# Design review: a nanobody against a bacterial RidA family protein

Target sequence: MSSSQHPYSLAFEKDGVVYISGATSIDYATHQPVEGDAQAVDAALDEVERRLRSVGLELRHIVKATYFLVDLGLREHANRQFETRFQDPRPARTVVGVAANPYGGKCVIDVIAHR

Starting nanobody (VHH): QVQLQESGGGLVQAGGSLRLSCAVSGSSISKYDLDWYRQAPGKQRELVASLFRDGQTYYADSVKGRFTITRDNAKNTVYLQMNSLKPEDTAVYYCHAIQYSTKPPRSRKEYWGQGTQVTVSS

The predicted pose of the binder on its target:
Amino acid sequence: MSSSQHPYSLAFEKDGVVYISGATSIDYATHQPVEGDAQAVDAALDEVERRLRSVGLELRHIVKATYFLVDLGLREHANRQFETRFQDPRPARTVVGVAANPYGGKCVIDVIAHR
Amino acid sequence: QVQLQESGGGLVQAGGSLRLSCAVSGSSISKYDLDWYRQAPGKQRELVASLFRDGQTYYADSVKGRFTITRDNAKNTVYLQMNSLKPEDTAVYYCHAIQYSTKPPRSRKEYWGQGTQVTVSS
């Protein structure tokens, strides 16, 4: 069934490895950006979690996360999130500053997970 | 306060069937993605089945075709029908509900039951 536009997969699994497309800190019903710094970082990971759950995985299956932040001041919130949402061993992580994210989102997270 | 309470566990012979129930109080189950997890001794908890708010389902490969998750909104209860049970299905089974609100105030709400033991003997 086609006609709707997603030229890529939200979650793609090959050989037990699951790739999650960048999850943006927006309301996915309206595409409005989530206000608030901590709230945006939380919203992006919540969407990652939702996508993982659609293929039967949880946050604990994440092995690598990449955070795309429009303001590196948001890294403090990403650190607290890592401490509260992940147990040891925590995923490997990259954090990078970007000029913009889709829809004006403050945070995008993509992840690689293993089943 | 939202509370999930499982029932229907017990001892059953291999090849048999059980139906687990999870009664939810304090909130309507229609607001949540609903899951059953299980945990065998010495193993990590694993997702068994999910029923998403949009009606889609997920089943772990190990139970696909044998287990069915359903809900009854009028009774505010989620069920796991388990058929063709195997000794490998022995575990504590947990009911789980999670909601990702996209509207302000934005929230993530997650609730777990206390679990019900299922033991499948040879």

The site centers on a charged helical stretch of the target that carries D46, E49, R50 and R53. In the starting design, CDR3 covers its acidic part, CDR1 meets target R53, and CDR2 and the framework lie along target S54 to R60. Numbering is sequential along each chain, not by an antibody scheme.

All structures and binding outcomes here are computational estimates, and none has been measured. Each variant is made from the best design so far and compared with it.

## The charged helix

R108N replaces a CDR3 arginine that forms salt bridges with target D46 and E49 while lying against the like-charged target R85. The variant is strongly disfavored by the calculation. The model cannot place it reliably, which suggests that pairing with the acids outweighs any repulsion from R85.

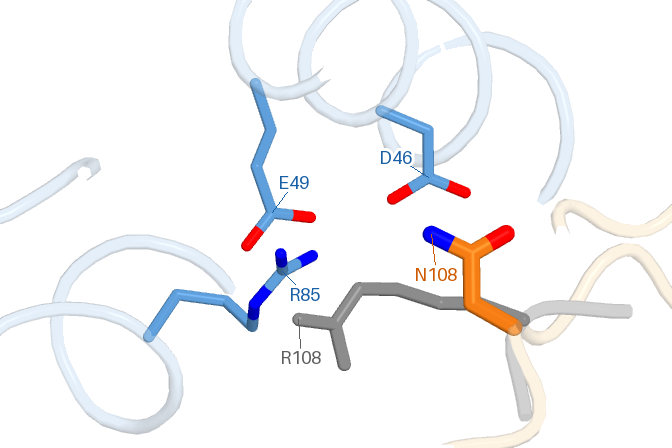
R108N laid onto the earlier pose near target D46, E49 and R85, with the old side chain gray, the new one orange and target residues blue. These views use one predicted model apiece and draw its polar contacts as dashes; the discussion ignores those that don't recur across predictions.

D35Q changes a CDR1 aspartate that is salt-bridged to target R53. It is predicted to be deleterious. No dependable binding geometry emerges, plausibly because a longer, neutral amide cannot replace the charge pair.

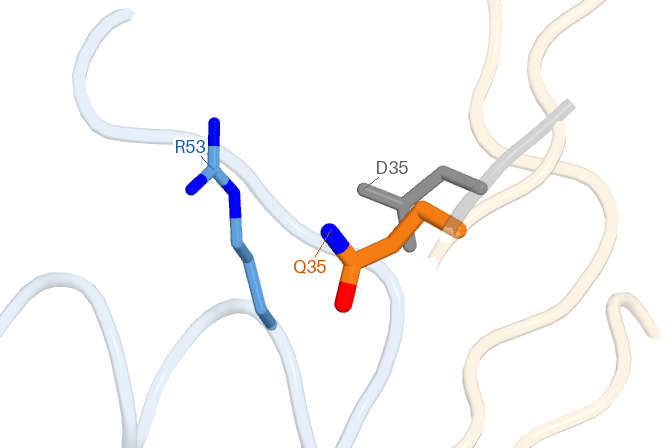
D35Q beside target R53.

Y100Q alters a CDR3 tyrosine that rests on target D46 and R50 and hydrogen-bonds to E49. By the model, this variant is much less likely to bind. Its placement is uncertain, but glutamine can still form hydrogen bonds, so the missing ring may be the greater loss.

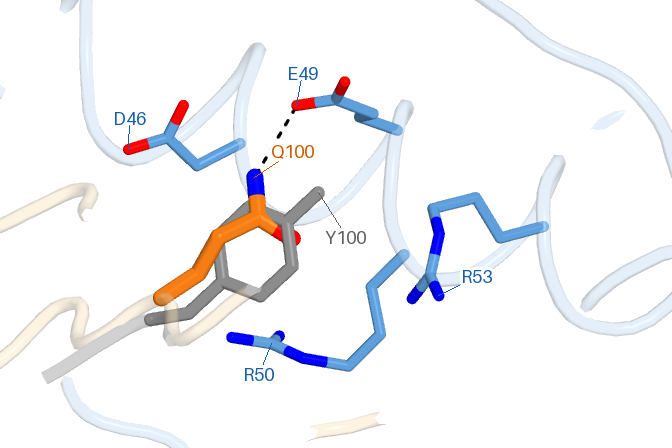
Y100Q with target D46, E49, R50 and R53.

Y100R puts a positive charge in place of the same tyrosine. It is predicted to be highly damaging, again without a well-defined complex. Arginine could in principle pair with the target's acids, but it also lacks the ring and may be repelled by target R50 and R53. The starting design stands.

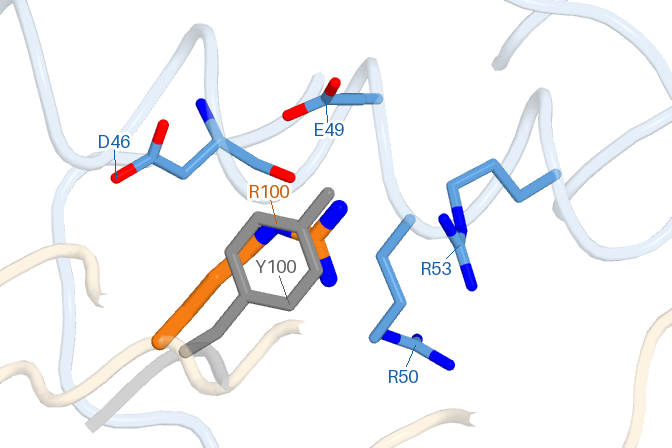
Y100R with target D46, E49, R50 and R53.

R106Y exchanges a CDR3 arginine that leans on target A43 without a salt bridge. The calculation strongly favors it, and it becomes the best design so far. The tyrosine lies against target V34 and Q39 and hydrogen-bonds to the backbone of target E35. Nearby, binder T102 reaches target I26, and binder K103 pairs with target D27. A broad ring seems to suit this patch better than an unpaired charge.

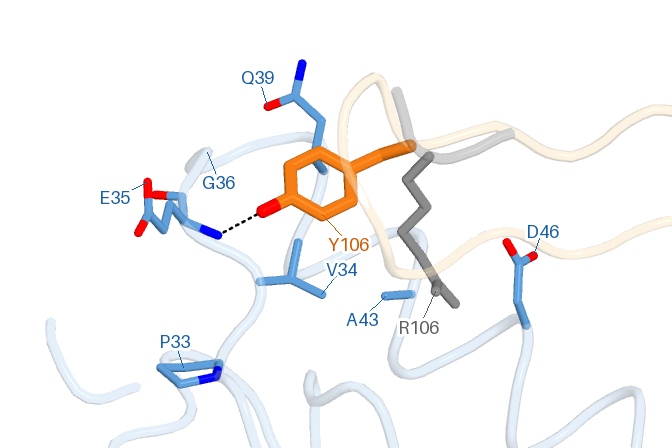
R106Y among target residues including V34, E35, Q39 and A43.

## The CDR2 flank

Q56E adds a charge at a CDR2 position with no persistent target contact. It is predicted to be neutral and is not kept. The glutamate finds no partner either, which probably explains the indifference.

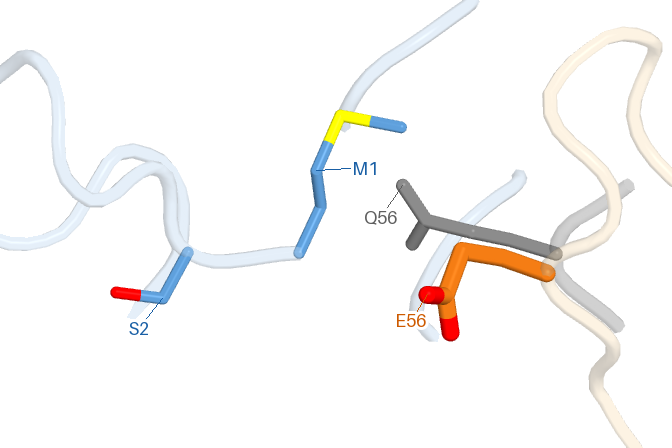
Q56E near target M1 and S2.

Y58K replaces a CDR2 tyrosine that covers target V55 and G56, where the helix gives way to a loop. The variant is heavily disfavored by the calculation and has no reliable docked arrangement. One possibility is that lysine gives up the ring's packing while bringing positive charge near target R53 and R115.

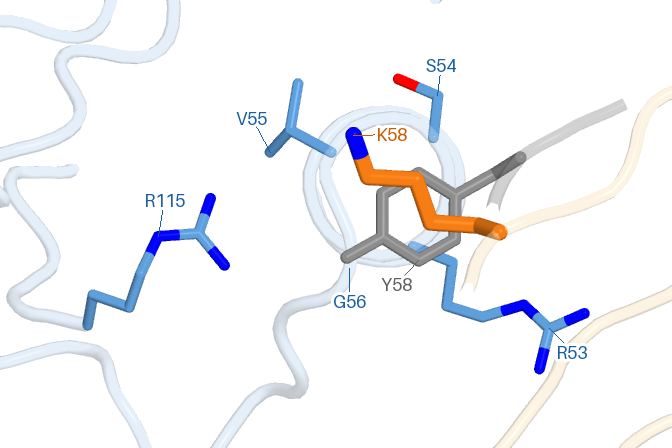
Y58K with target R53 through G56 and R115.

Y58G removes that tyrosine's side chain altogether. It is predicted to be beneficial and is carried forward. The glycine only grazes target R53 and S54, but framework L47 gains contact with target R53 and E58, including a backbone hydrogen bond to E58. Meanwhile binder Y100 loses target E49, and binder T102 loses target I26. Removing bulk without adding charge may let the framework settle closer, in a way that lysine would not.

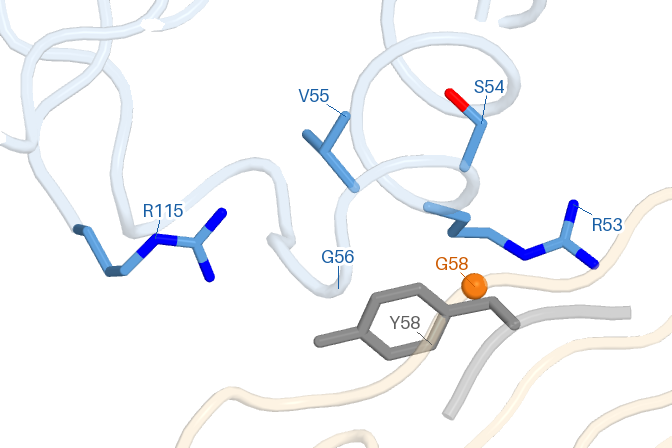
Y58G with target R53 through G56 and R115.

## CDR3 and the interface rim

Y106H changes a tyrosine that, in the current pose, spans target V34, Q39, D42, A43 and D46 and hydrogen-bonds to D46. The model rates the variant less likely to bind. Histidine retains that bond and the contacts with Q39 and A43, but not those with V34 and D42. Binder Y100 and R108 regain target E49, while binder D61 approaches the like-charged target E13. The smaller ring probably covers too little of the patch.

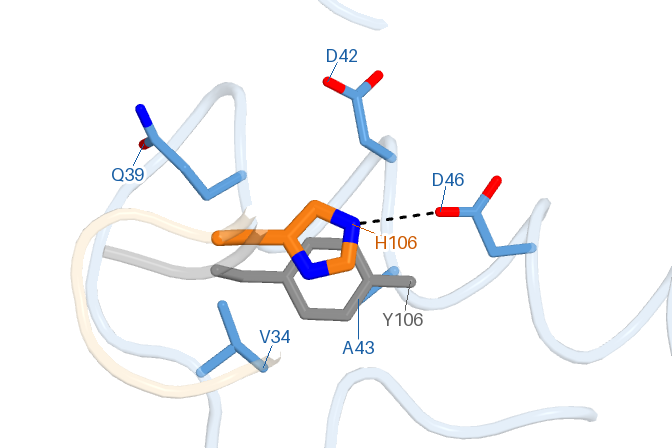
Y106H with target V34, Q39, D42, A43 and D46.

Q56E is tried on this newer background, where the glutamine brushes target M1 and S2. It is predicted to be tolerated, with no gain, and is not adopted. The glutamate has no lasting contact. Binder D33 loses its salt bridge to target R53 and binder D61 nears target E13, apparently at little net cost.

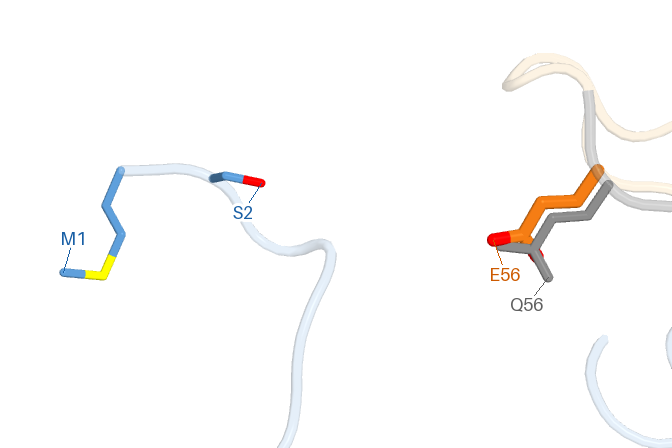
Q56E alongside target M1 and S2.

Y32H swaps a CDR1 tyrosine that does not consistently reach the target. The calculation finds it neutral, so tyrosine stays. Histidine is equally uninvolved, and although binder D33 loses its salt bridge to target R50, the outcome does not reflect it.

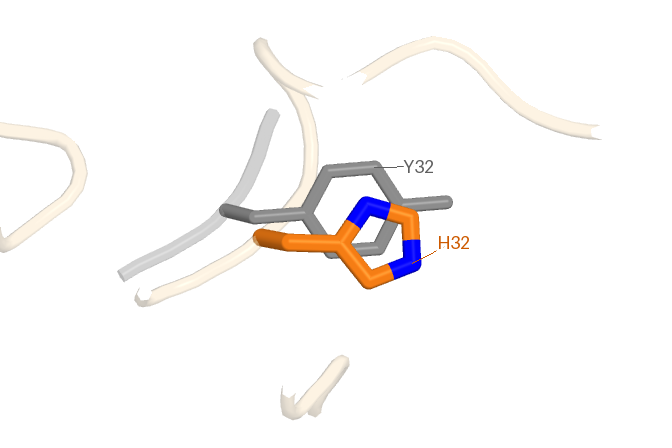
Y32H, with no target residue close enough to draw.

Y106L puts an aliphatic side chain in place of the tyrosine that stretches from target V34 to D46. It is predicted to be severely deleterious. Leucine touches only target Q39, and the hydrogen bond to D46 is gone. The new contacts elsewhere match those seen with histidine, so the larger penalty likely reflects losing both the flat ring and its polar group.

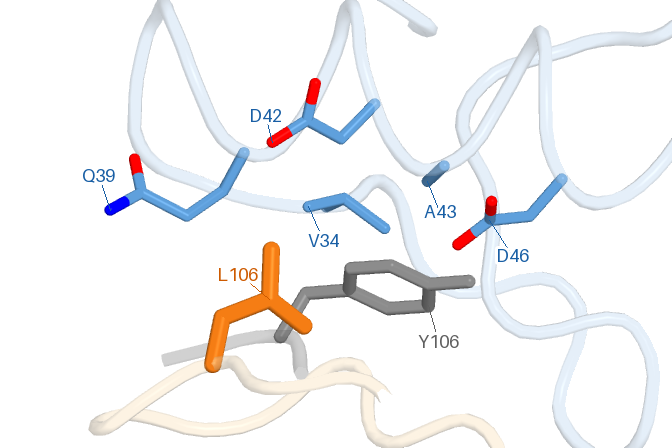
Y106L with target V34, Q39, D42, A43 and D46.

P104T replaces a CDR3 proline in marginal contact with target E35. The calculation disfavors it. Threonine makes no stable contact, and the contacts alone do not explain the result. Proline may help hold the loop in shape.

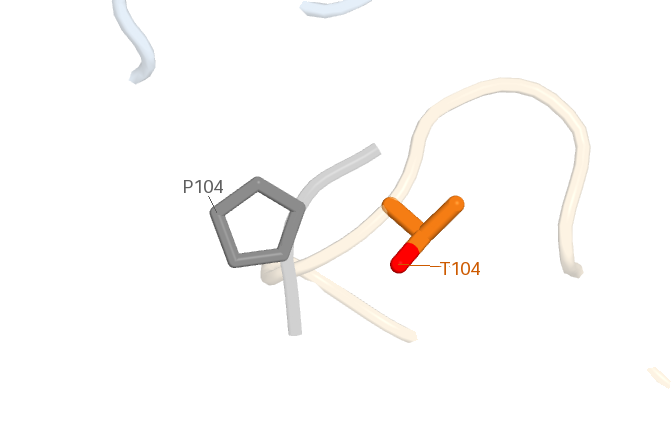
P104T with the old binder laid onto the new pose and no target residue close enough to draw.

## Around target R50 and R53

S50D introduces an acid at a CDR2 serine that just skims target R53. By the model, the variant is far less likely to bind, and its position on the target is unresolved. A nearby arginine does not guarantee a salt bridge: the new carboxylate may be poorly solvated here, or repelled by binder D33 and D35.

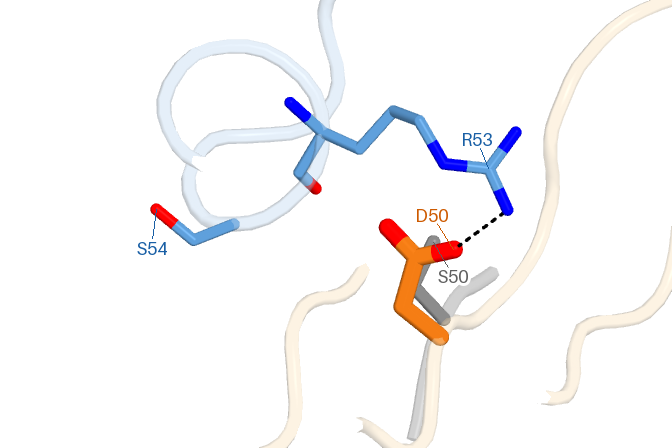
S50D near target R53 and S54.

D33W replaces a CDR1 aspartate that now forms salt bridges with target R50 and R53. It is predicted to be very damaging. Tryptophan lies against R50 without the charge pairing, binder Y100 loses target R50, and binder Y106 loses target D42 and A43. Renewed CDR3 contacts with target I26, D27 and E49 do not compensate. Lost charge and added bulk may both contribute.

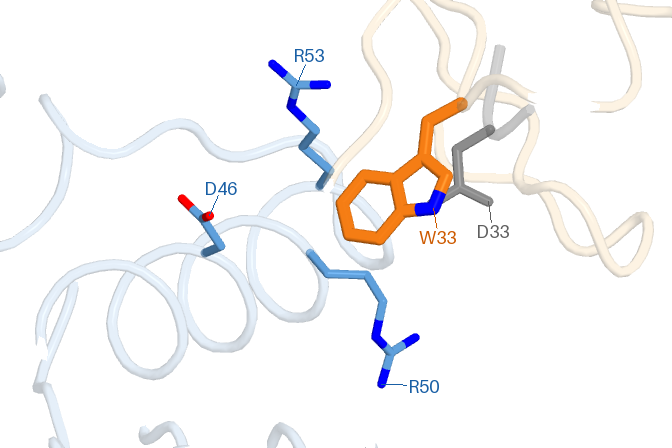
D33W with target D46, R50 and R53.

## The target loop at I26, D27 and V34

T102F enlarges a CDR3 threonine that sits against target D27. The mutation is predicted to be advantageous and joins the best design so far. Phenylalanine keeps D27 and extends to target I26 and V34, nonpolar side chains that probably suit the larger hydrophobic ring.

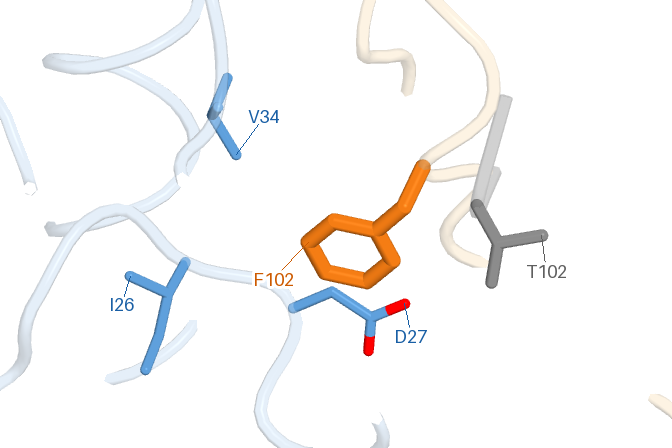
T102F with target I26, D27 and V34.

F102H substitutes a polar ring for the phenylalanine on that patch. The variant is disfavored by the calculation and is dropped. Histidine keeps target D27 but leaves I26 and V34 for A43 and D46, hydrogen-bonding to D46. Binder Y106 loses its own bond to D46 and its packing against D42 and A43, bonding instead to the backbone of target E35. Although binder Y100 and R108 recover target E49, histidine appears to sacrifice hydrophobic contact and compete with Y106.

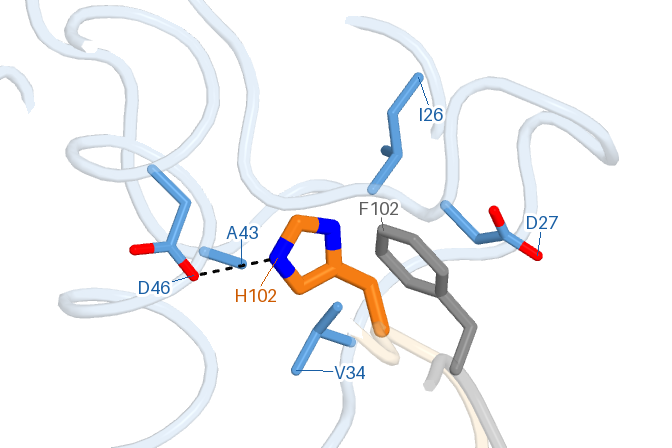
F102H with target I26, D27, V34, A43 and D46.

## The whole interface

The best design overall is Y58G+T102F+R106Y. The calculation strongly favors it over the start, and its interface is modelled with confidence.

Final nanobody: QVQLQESGGGLVQAGGSLRLSCAVSGSSISKYDLDWYRQAPGKQRELVASLFRDGQTGYADSVKGRFTITRDNAKNTVYLQMNSLKPEDTAVYYCHAIQYSFKPPYSRKEYWGQGTQVTVSS

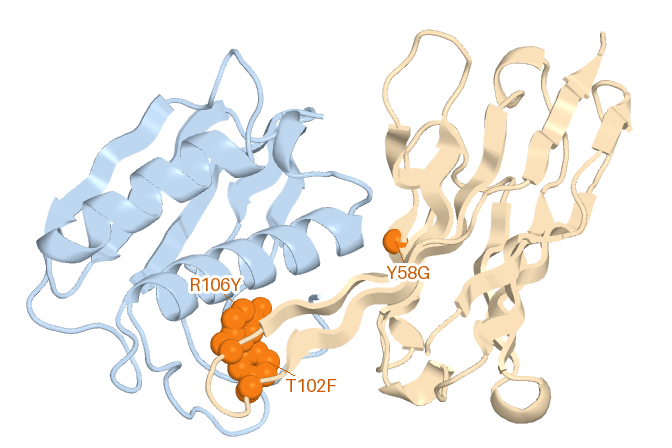
The final complex, with the target pale blue, the binder pale orange and the changes Y58G+T102F+R106Y as orange spheres.

The predictions favor a binder with aromatic side chains along CDR3: tyrosine at 100 over target D46 and R50, phenylalanine at 102 against target I26 and V34, and tyrosine at 106, which reaches from target V34 to a hydrogen bond with D46. They also favor keeping the charge pairs, with binder D33 and D35 facing target R50 and R53 and binder R108 facing target D46. Proline is preferred to threonine at binder position 104. At 58, glycine fares best of the residues tried, perhaps by letting framework L47 approach the target, while the changes tried at 32 and 56 make little difference.

The changes to avoid in the binder, by these predictions, are neutralizing the paired charges, trading the CDR3 rings for smaller or nonaromatic side chains, and placing lysine at 58 or aspartate at 50.